# Designing a nanobody against an Azospirillum hemerythrin-like protein

The target was a hemerythrin-like domain-containing protein from Azospirillum, possibly a single domain of it. Its binding site lay on helices and mixed nonpolar side chains with charged ones. All structures and binding effects described here were computed, not measured.

Target sequence: MSDLVRTLKNEHGQLKELLDRVKVLGIGSAEGQRALRGARQVFVDHLAHEDRDFYPAFLAASAGRPDAERMAMQFAAEMTAISKDILGFFDKYKDGGSGLEYARDFGRLSAALFLRWHKEESILYTRYAELAATKAA

Starting nanobody: QVQLQESGGGLVQAGGSLRLSCAVSGITVSSYIMYWYRQAPGKQRELVAIIFTTGSTYYADSAKGRFTISRDNTKNTVYLQMDNLKPEDTAVYYCNAKLAISNYWGQGTQVTVSS

Predicted complex (target, then binder):
């Protein structure tokens, strides 16, 4: 597993832990609100890491393989849409909010994010590792 | 504050060439991933080309071999050189700057390729 993929998977794990902490603390406390704002920053840094390092590396490794190139662009487009929803959630609740509405929104968005990261790790990152190994050989 | 201004579009006969420019203010183009997209009437917006912060480039299949994206950091401008134009290249072309949560769009420039 390349250093890049290992680092990105670790970032997913850190974000999962942060979201779990926000869930436990709740949005009604100042500590929970601070945790939510912190999770937002880690999420933004993760997106920047993928944009700056992962996608260029994937596209370089996928040269001459149109199916791999299309996969990367499809994953990136889907993440752009998901990111708008996630960032909207963080901004909506950064200073608290309705308990019921928050719980519904948190559950929906955290499930979508966990599913997305699973898809990235099982499909996208796996494909990258295969392509990178082939190019190096 | 941040402005992306496309220019260089127009009417051209099939087989001709155009060079689109995206003059940028408020951000440094070399710090952003810069894109060209296009949208024909009644169609979804589609990716044409990317220039990454490293200078690496990517082209959609429809653009490979005919279009070239480039960047002039001293002019803070991104270009799309379009050669061997075809009627199916007719669209509004958009410049886009993206990094993490930042996402800036130009207003677009019309390219019309007559047969």
């Amino acid at each position: 597993m390349s250093d890049l993929v290992r680092t990105l998977k670790n970032e997913h794990g850190q974000l999962k832990e942060l979201l779990d902490r926000v869930k436990v603390l709740g949005i009604g406390s100042a500590e929970g609100q601070r945790a939510l704002r912190g999770a937002r920053q880690v999420f933004v840094d993760h997106l920047a890491h993928e944009d700056r390092d992962f996608y260029p590396a994937f596209l370089a490794a996928s040269a001459g393989r149109p199916d791999a190139e299309r996969m990367a662009m499809q994953f990136a487009a889907e993440m752009t849409a998901i990111s708008k929803d996630i960032l909207g959630f963080f901004d909506k609740y950064k200073d608290g909010g309705s308990g019921l509405e928050y719980a519904r929104d948190f559950g929906r968005l955290s499930a979508a994010l966990f599913l997305r990261w699973h898809k990235e790790e099982s499909i996208l990152y796996t494909r990258y590792a295969e392509l990178a190994a082939t190019k190096a050989a | 504050q941040v402005q992306l201004q496309e220019s260089g579009g127009g009417l051209v006969q099939a087989g001709g060439s155009l060079r689109l420019s995206c003059a940028v203010s408020g951000i440094t183009v070399s710090s952003y991933i810069m894109y060209w997209y296009r949208q024909a009437p009644g169609k979804q917006r589609e990716l044409v080309a990317i220039i990454f912060t490293t200078g690496s480039t990517y082209y959609a299949d429809s653009a490979k071999g005919r279009f070239t994206i480039s960047r002039d950091n001293t002019k803070n401008t991104v270009y799309l050189q379009m050669d061997n134009l075809k009627p199916e290249d007719t669209a509004v072309y958009y410049c886009n700057a993206k990094l993490a949560i930042s996402n800036y769009w130009g207003q677009g420039t019309q390219v019309t390729v007559s047969s």

Numbering runs sequentially along each chain rather than by an antibody scheme, and swaps always name binder residues.

## The CDR loops around target Asp51 and Pro56

The first design made the CDR3 swap Leu99Ile, where leucine had only grazed target Asp51 and Arg52. The modelled interface was plausibly far more stable, and this became the running best. Ile99 packed against both residues, perhaps because its branched shape fitted better. Binder Thr54 also gained target Pro56 and Ala100 gained target Leu47, while Ile50 lost target Met73.

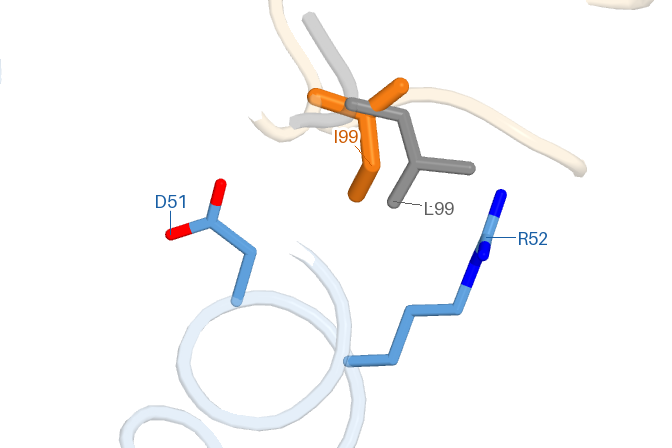
Leu99Ile beside target Asp51 and Arg52, with the old side chain gray, the new one orange and target residues blue. The close-ups each come from a single predicted structure, whose polar contacts are dashed; the discussion ignores those that don't recur across predictions.

Next came Ile33Asn in CDR1 with Ala100Leu in CDR3. Ile33 had rested on target Asp51, and Ala100 on target Leu47 and Ala48, its backbone hydrogen-bonding to Asp51. Predicted affinity decreased. The nanobody docked differently, with Asn33 brushing target Ala76 and Thr80, and Leu100 meeting target Gln74 and Ala81. Either swap could have unseated it.

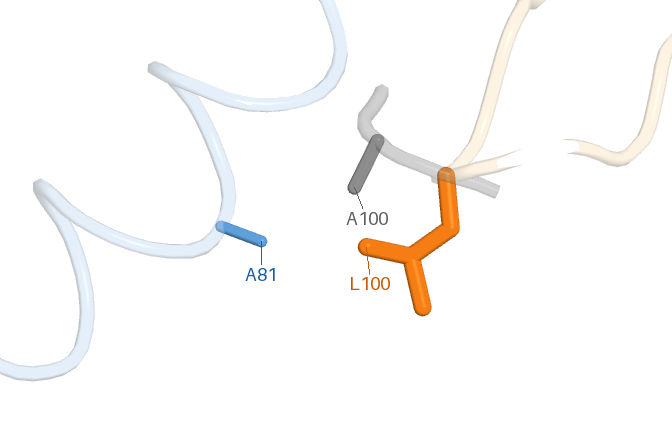
Ala100Leu near target Ala81, with the old binder laid onto the new pose.

Phe52Val shrank a CDR2 side chain that lay against target Pro56 and Leu59. Applied to the running best, it strongly disfavored predicted binding. No reliable pose emerged, suggesting that the ring mattered in these surroundings.

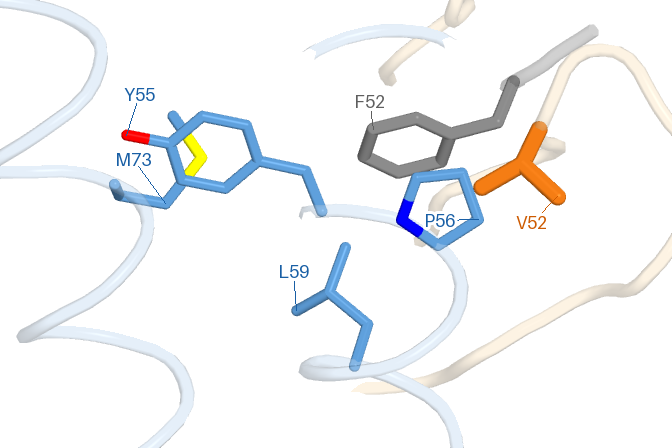
Phe52Val with target Tyr55, Pro56, Leu59 and Met73.

Phe52Met, at the same contact, was paired with Ile99Leu, which restored leucine beside target Asp51 and Arg52. The variant lost heavily on predicted affinity. Its placement was uncertain, and methionine's share could not be separated from the reversal of an earlier gain.

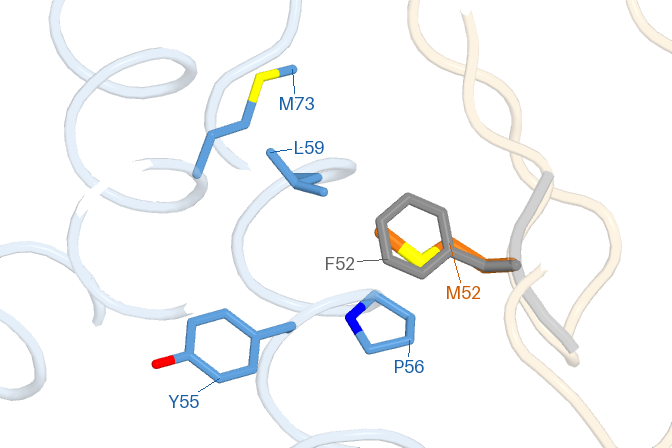
Phe52Met with target Tyr55, Pro56, Leu59 and Met73.

Tyr59Val altered a CDR2 residue with no steady target contact. Predicted affinity stood below that of the running best. Valine made no lasting contact either, but Ile99 lost its packing on target Asp51, hinting at an indirect effect.

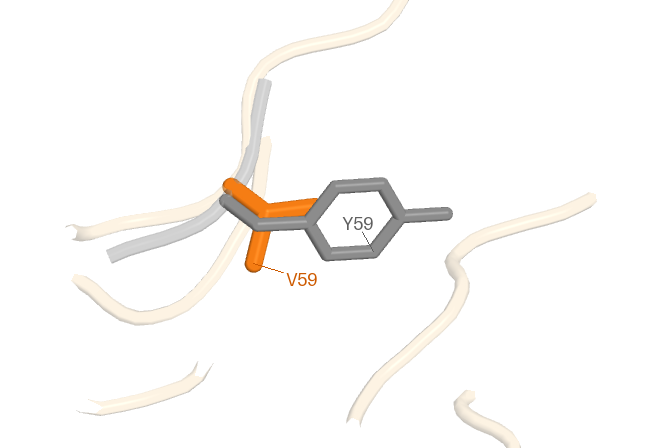
Tyr59Val, with no target residue close enough to draw.

Thr53Ser and Ile99Asn changed a CDR2 residue that skimmed target Arg52 and the isoleucine packed on target Asp51 and Arg52. The modelled interface was plausibly much less stable, with no dependable pose. Losing nonpolar bulk at 99 was a possible cause, though neither swap was tested alone.

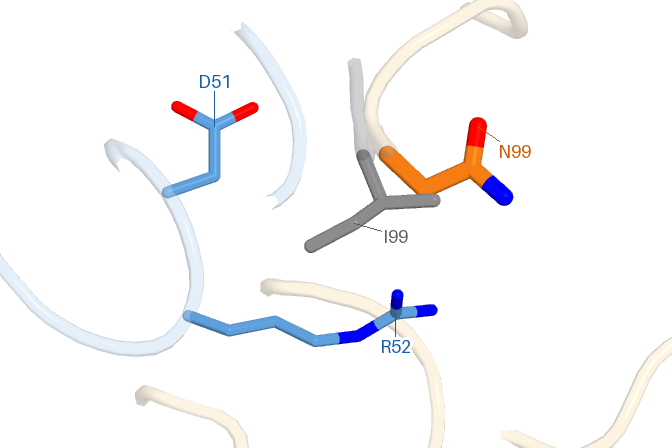
Ile99Asn near target Asp51 and Arg52, laid onto the earlier pose.

Lys98Glu and Ile99Lys changed the charges of CDR3. In the running best, Lys98 only brushed target Thr80, while Ile99 lay on target Asp51 and Arg52. Predicted affinity fell sharply, and the complex could not be placed with confidence. Glu98 may have repelled Asp51, or Lys99 may have repelled Arg52.

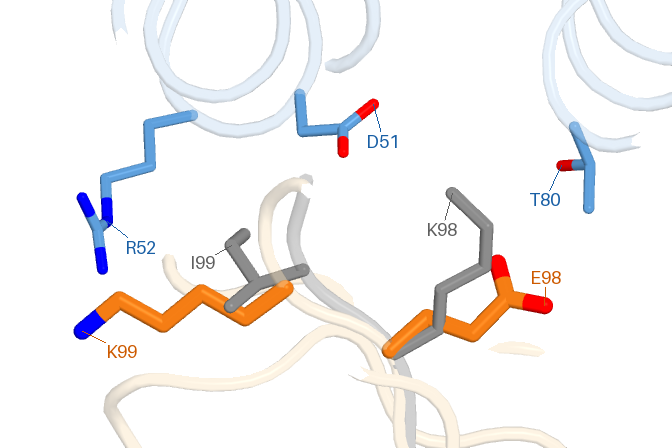
Lys98Glu and Ile99Lys near target Asp51, Arg52 and Thr80, laid onto the earlier pose.

Thr54Ser removed a methyl group from a CDR2 residue packed on target Pro56. The swap disfavored predicted binding. Serine scarcely reached the proline, so the methyl had probably supplied that contact.

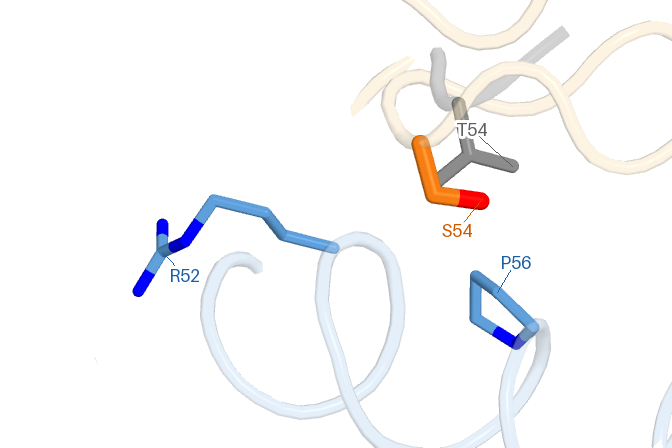
Thr54Ser with target Arg52 and Pro56.

Ser31Arg replaced a CDR1 residue in faint contact with target Arg52. Against the running best, it lost by a wide margin on predicted affinity. No convincing pose remained, perhaps because a long positive side chain suited the neighboring arginine poorly.

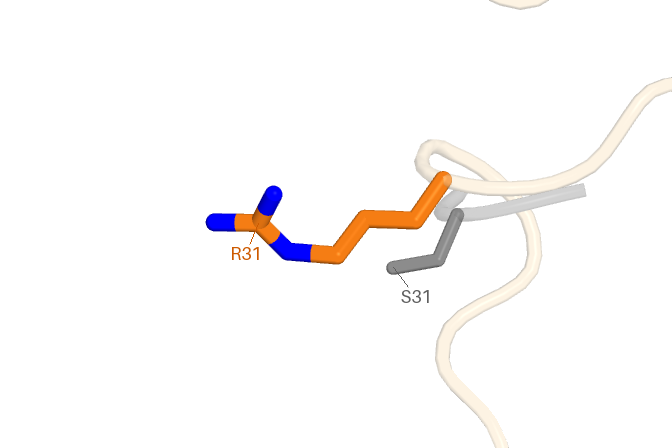
Ser31Arg, with no target residue close enough to draw.

Phe52Leu accompanied Asn103Tyr. Phe52 had covered target Pro56 and Leu59, whereas Asn103 in CDR3 had no steady partner. Predicted affinity stood far below that of the running best, and the pose was unresolved. This echoed the earlier replacements of Phe52, although Tyr103 may have contributed.

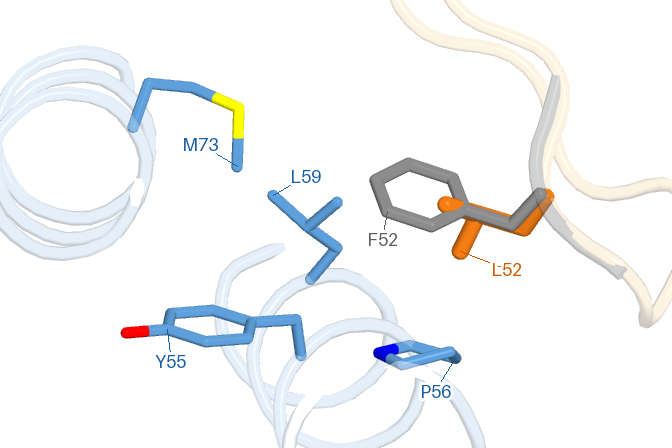
Phe52Leu near target Tyr55, Pro56, Leu59 and Met73, laid onto the earlier pose.

Ser31Asp put a negative charge where serine had grazed target Arg52. The modelled interface was plausibly as stable as before, and the running best was kept. Asp31 formed a backbone hydrogen bond with Arg52 but no salt bridge, so this peripheral position seemed to tolerate an acid without profiting from it.

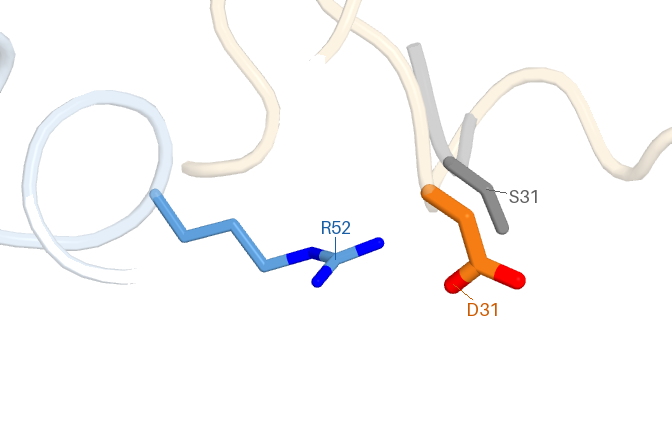
Ser31Asp with target Arg52.

## CDR2 and the surface around target Leu59 and Met73

Phe52Val returned with Tyr58Gly, removing two CDR2 rings. Phe52 had packed on target Pro56 and Leu59, and Tyr58 on target Glu69 and Met73. Predicted affinity increased greatly, making this the running best. Val52 kept both contacts, and Gly58 lightly touched target Leu59, Glu69 and Met73. Binder Leu47 and Ile50 now packed on Met73, with Leu47 also reaching target Ala77.

Because Phe52Val alone had fared badly, Gly58 evidently changed what position 52 could accept, perhaps by letting the nanobody settle closer. Tyr58Gly was not tested alone, so valine's own contribution remained unknown.

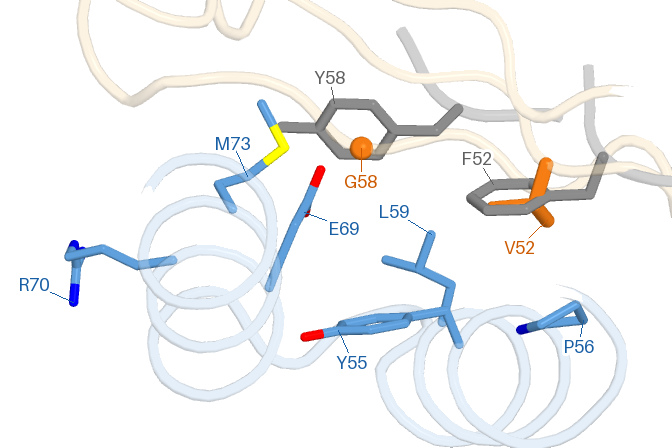
Phe52Val and Tyr58Gly with target Tyr55, Pro56, Leu59, Glu69, Arg70 and Met73.

Ile33Pro and Thr57Pro replaced a residue packed on target Asp51 and a CDR2 residue skirting target Leu59 and Glu69. Together they strongly disfavored predicted binding, leaving no trustworthy pose. Proline restricts the backbone and lacks an amide hydrogen, so either could have distorted its strand.

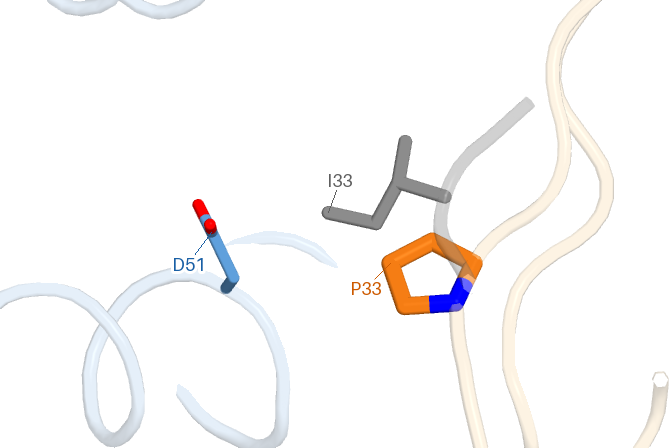
Ile33Pro beside target Asp51.

## Positions 33 and 99 and their surroundings

Ile33Arg and Ile99Ser made two nonpolar residues polar. Both had packed on target Asp51, and Ile99 also on target Arg52. The design lost heavily on predicted affinity. Arg33 formed a salt bridge with Asp51 and hydrogen bonds to target Thr80 and the Ala76 backbone, and binder Asn103 reached Thr80.

However, Ser99 hardly touched the target. Binder Lys98 lost the salt bridge to Asp51 that it made in the running best, Tyr59 lost a backbone hydrogen bond to target Glu69, and Leu47 left target Ala77. The new polar contacts apparently could not repay these losses.

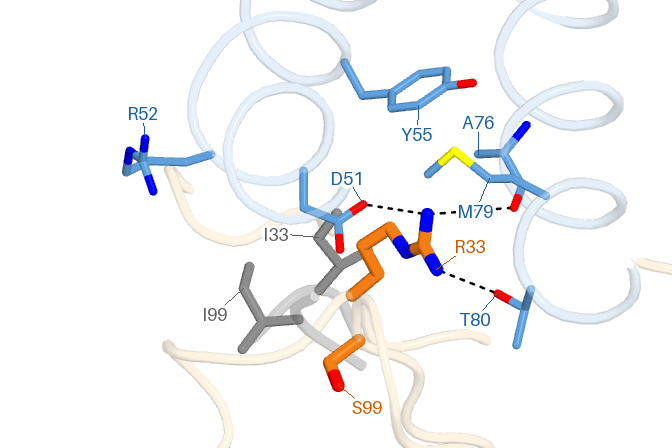
Ile33Arg and Ile99Ser with target Asp51, Arg52, Tyr55, Ala76, Met79 and Thr80.

Ile33Val and Ser56Val changed a contact with target Asp51 and a CDR2 contact with target Leu59. Predicted affinity stood level with that of the running best, which was retained. Val33 still packed on Asp51, and Val56 added target Ala60, but Val52 lost Leu59. The gain and loss may have cancelled.

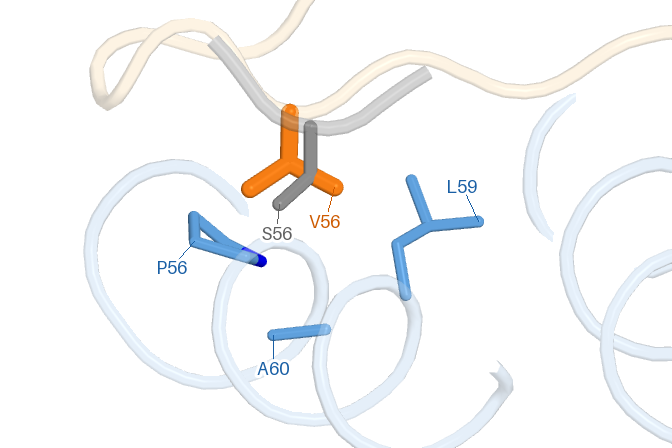
Ser56Val with target Pro56, Leu59 and Ala60.

Ile99Phe and Ile101Leu reshaped CDR3, where Ile99 had lain on target Asp51 and Arg52, and Ile101 on target Val44 and Leu87. The modelled interface was plausibly more stable, and this became the running best. Phe99 added target Ala48, while Leu101 kept Val44 and exchanged Leu87 for target Leu47, Ser83 and Ile86. Broader packing likely helped, though the credit could not be divided.

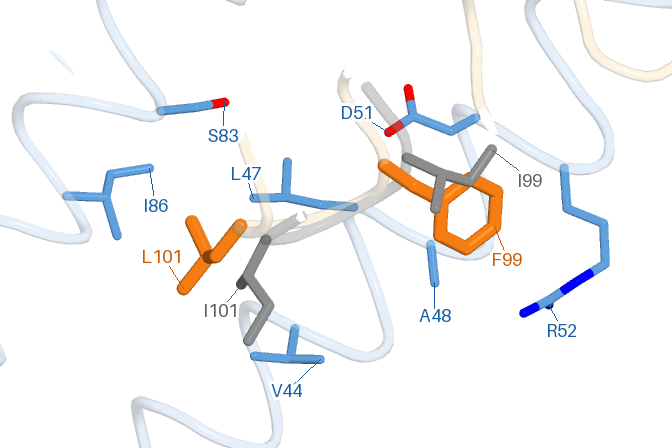
Ile99Phe and Ile101Leu with target Val44, Leu47, Ala48, Asp51, Arg52, Ser83 and Ile86.

Ile33Ser and Phe99Met followed. Both old residues had packed on target Asp51, and Phe99 also on target Ala48 and Arg52. Predicted affinity decreased steeply. Ser33 only grazed Asp51, Met99 lost Arg52, and binder Tyr37 lost its hydrogen bond to target Thr80. Thinner packing around Asp51 was a likely cause, shared in unknown proportion between the swaps.

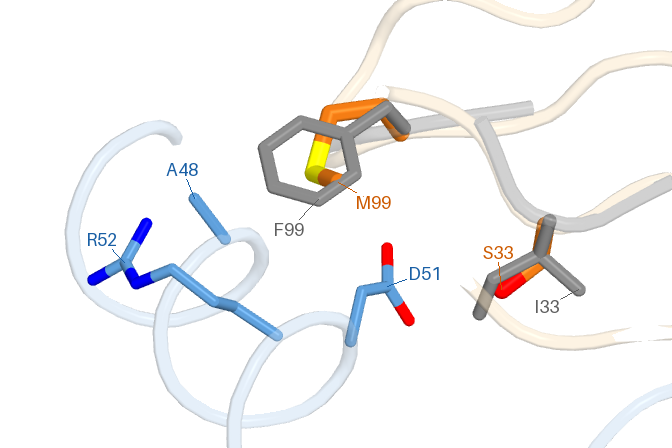
Ile33Ser and Phe99Met with target Ala48, Asp51 and Arg52.

Tyr35Asn was combined with Gly58Gln. Tyr35 in CDR1 had brushed target Ala76 and Thr80, and Gly58 had lain near target Leu59, Glu69 and Met73. The pair strongly disfavored predicted binding and gave no reliable pose. Glutamine may have refilled the space that Val52 seemed to need, or the lost tyrosine may have supported the loops.

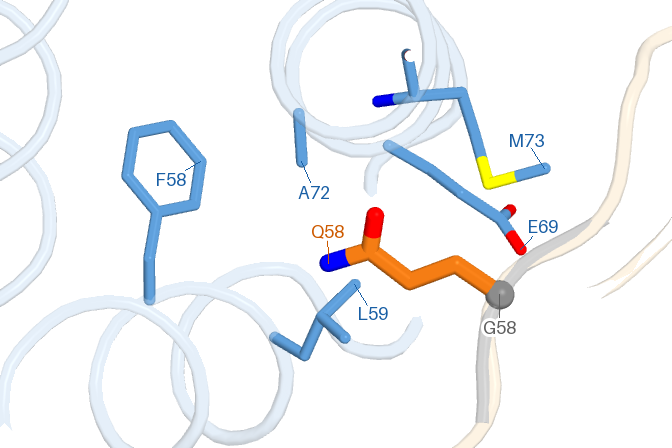
Gly58Gln near target Phe58, Leu59, Glu69, Ala72 and Met73, laid onto the earlier pose.

## What the target wants from a binder

The best design overall carried Phe52Val, Tyr58Gly, Leu99Phe and Ile101Leu. Its interface was confidently modelled, and its predicted binding far exceeded that of the start.

Final nanobody: QVQLQESGGGLVQAGGSLRLSCAVSGITVSSYIMYWYRQAPGKQRELVAIIVTTGSTGYADSAKGRFTISRDNTKNTVYLQMDNLKPEDTAVYYCNAKFALSNYWGQGTQVTVSS

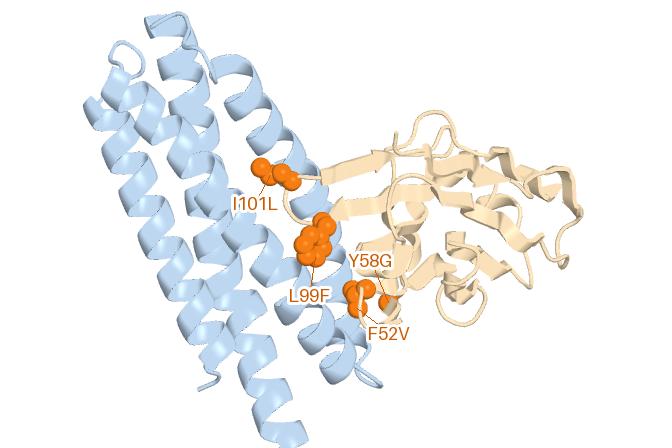
The final complex, with the target pale blue, the binder pale orange and side chains that differ from the start as orange spheres.

The predictions favored nonpolar packing around target Asp51, with isoleucine or valine at binder position 33 and isoleucine or phenylalanine at 99. Lys98 and the Ala100 backbone supplied the acid's polar partners, and Leu101 covered the patch around target Val44 and Ile86.

In CDR2 they favored Thr54 against target Pro56, and Val52 only when paired with Gly58, an arrangement that brought binder Leu47 and Ile50 onto target Met73. Binder Asp61 and Lys64 formed salt bridges with target Arg70 and Glu69, though neither was varied.

The predictions argued against arginine at 31, valine at 59, serine at 54, and replacing Phe52 while Tyr58 remained. Designs with polar residues at 33 or 99, or with the two prolines, also fared poorly, although those swaps were never tested singly.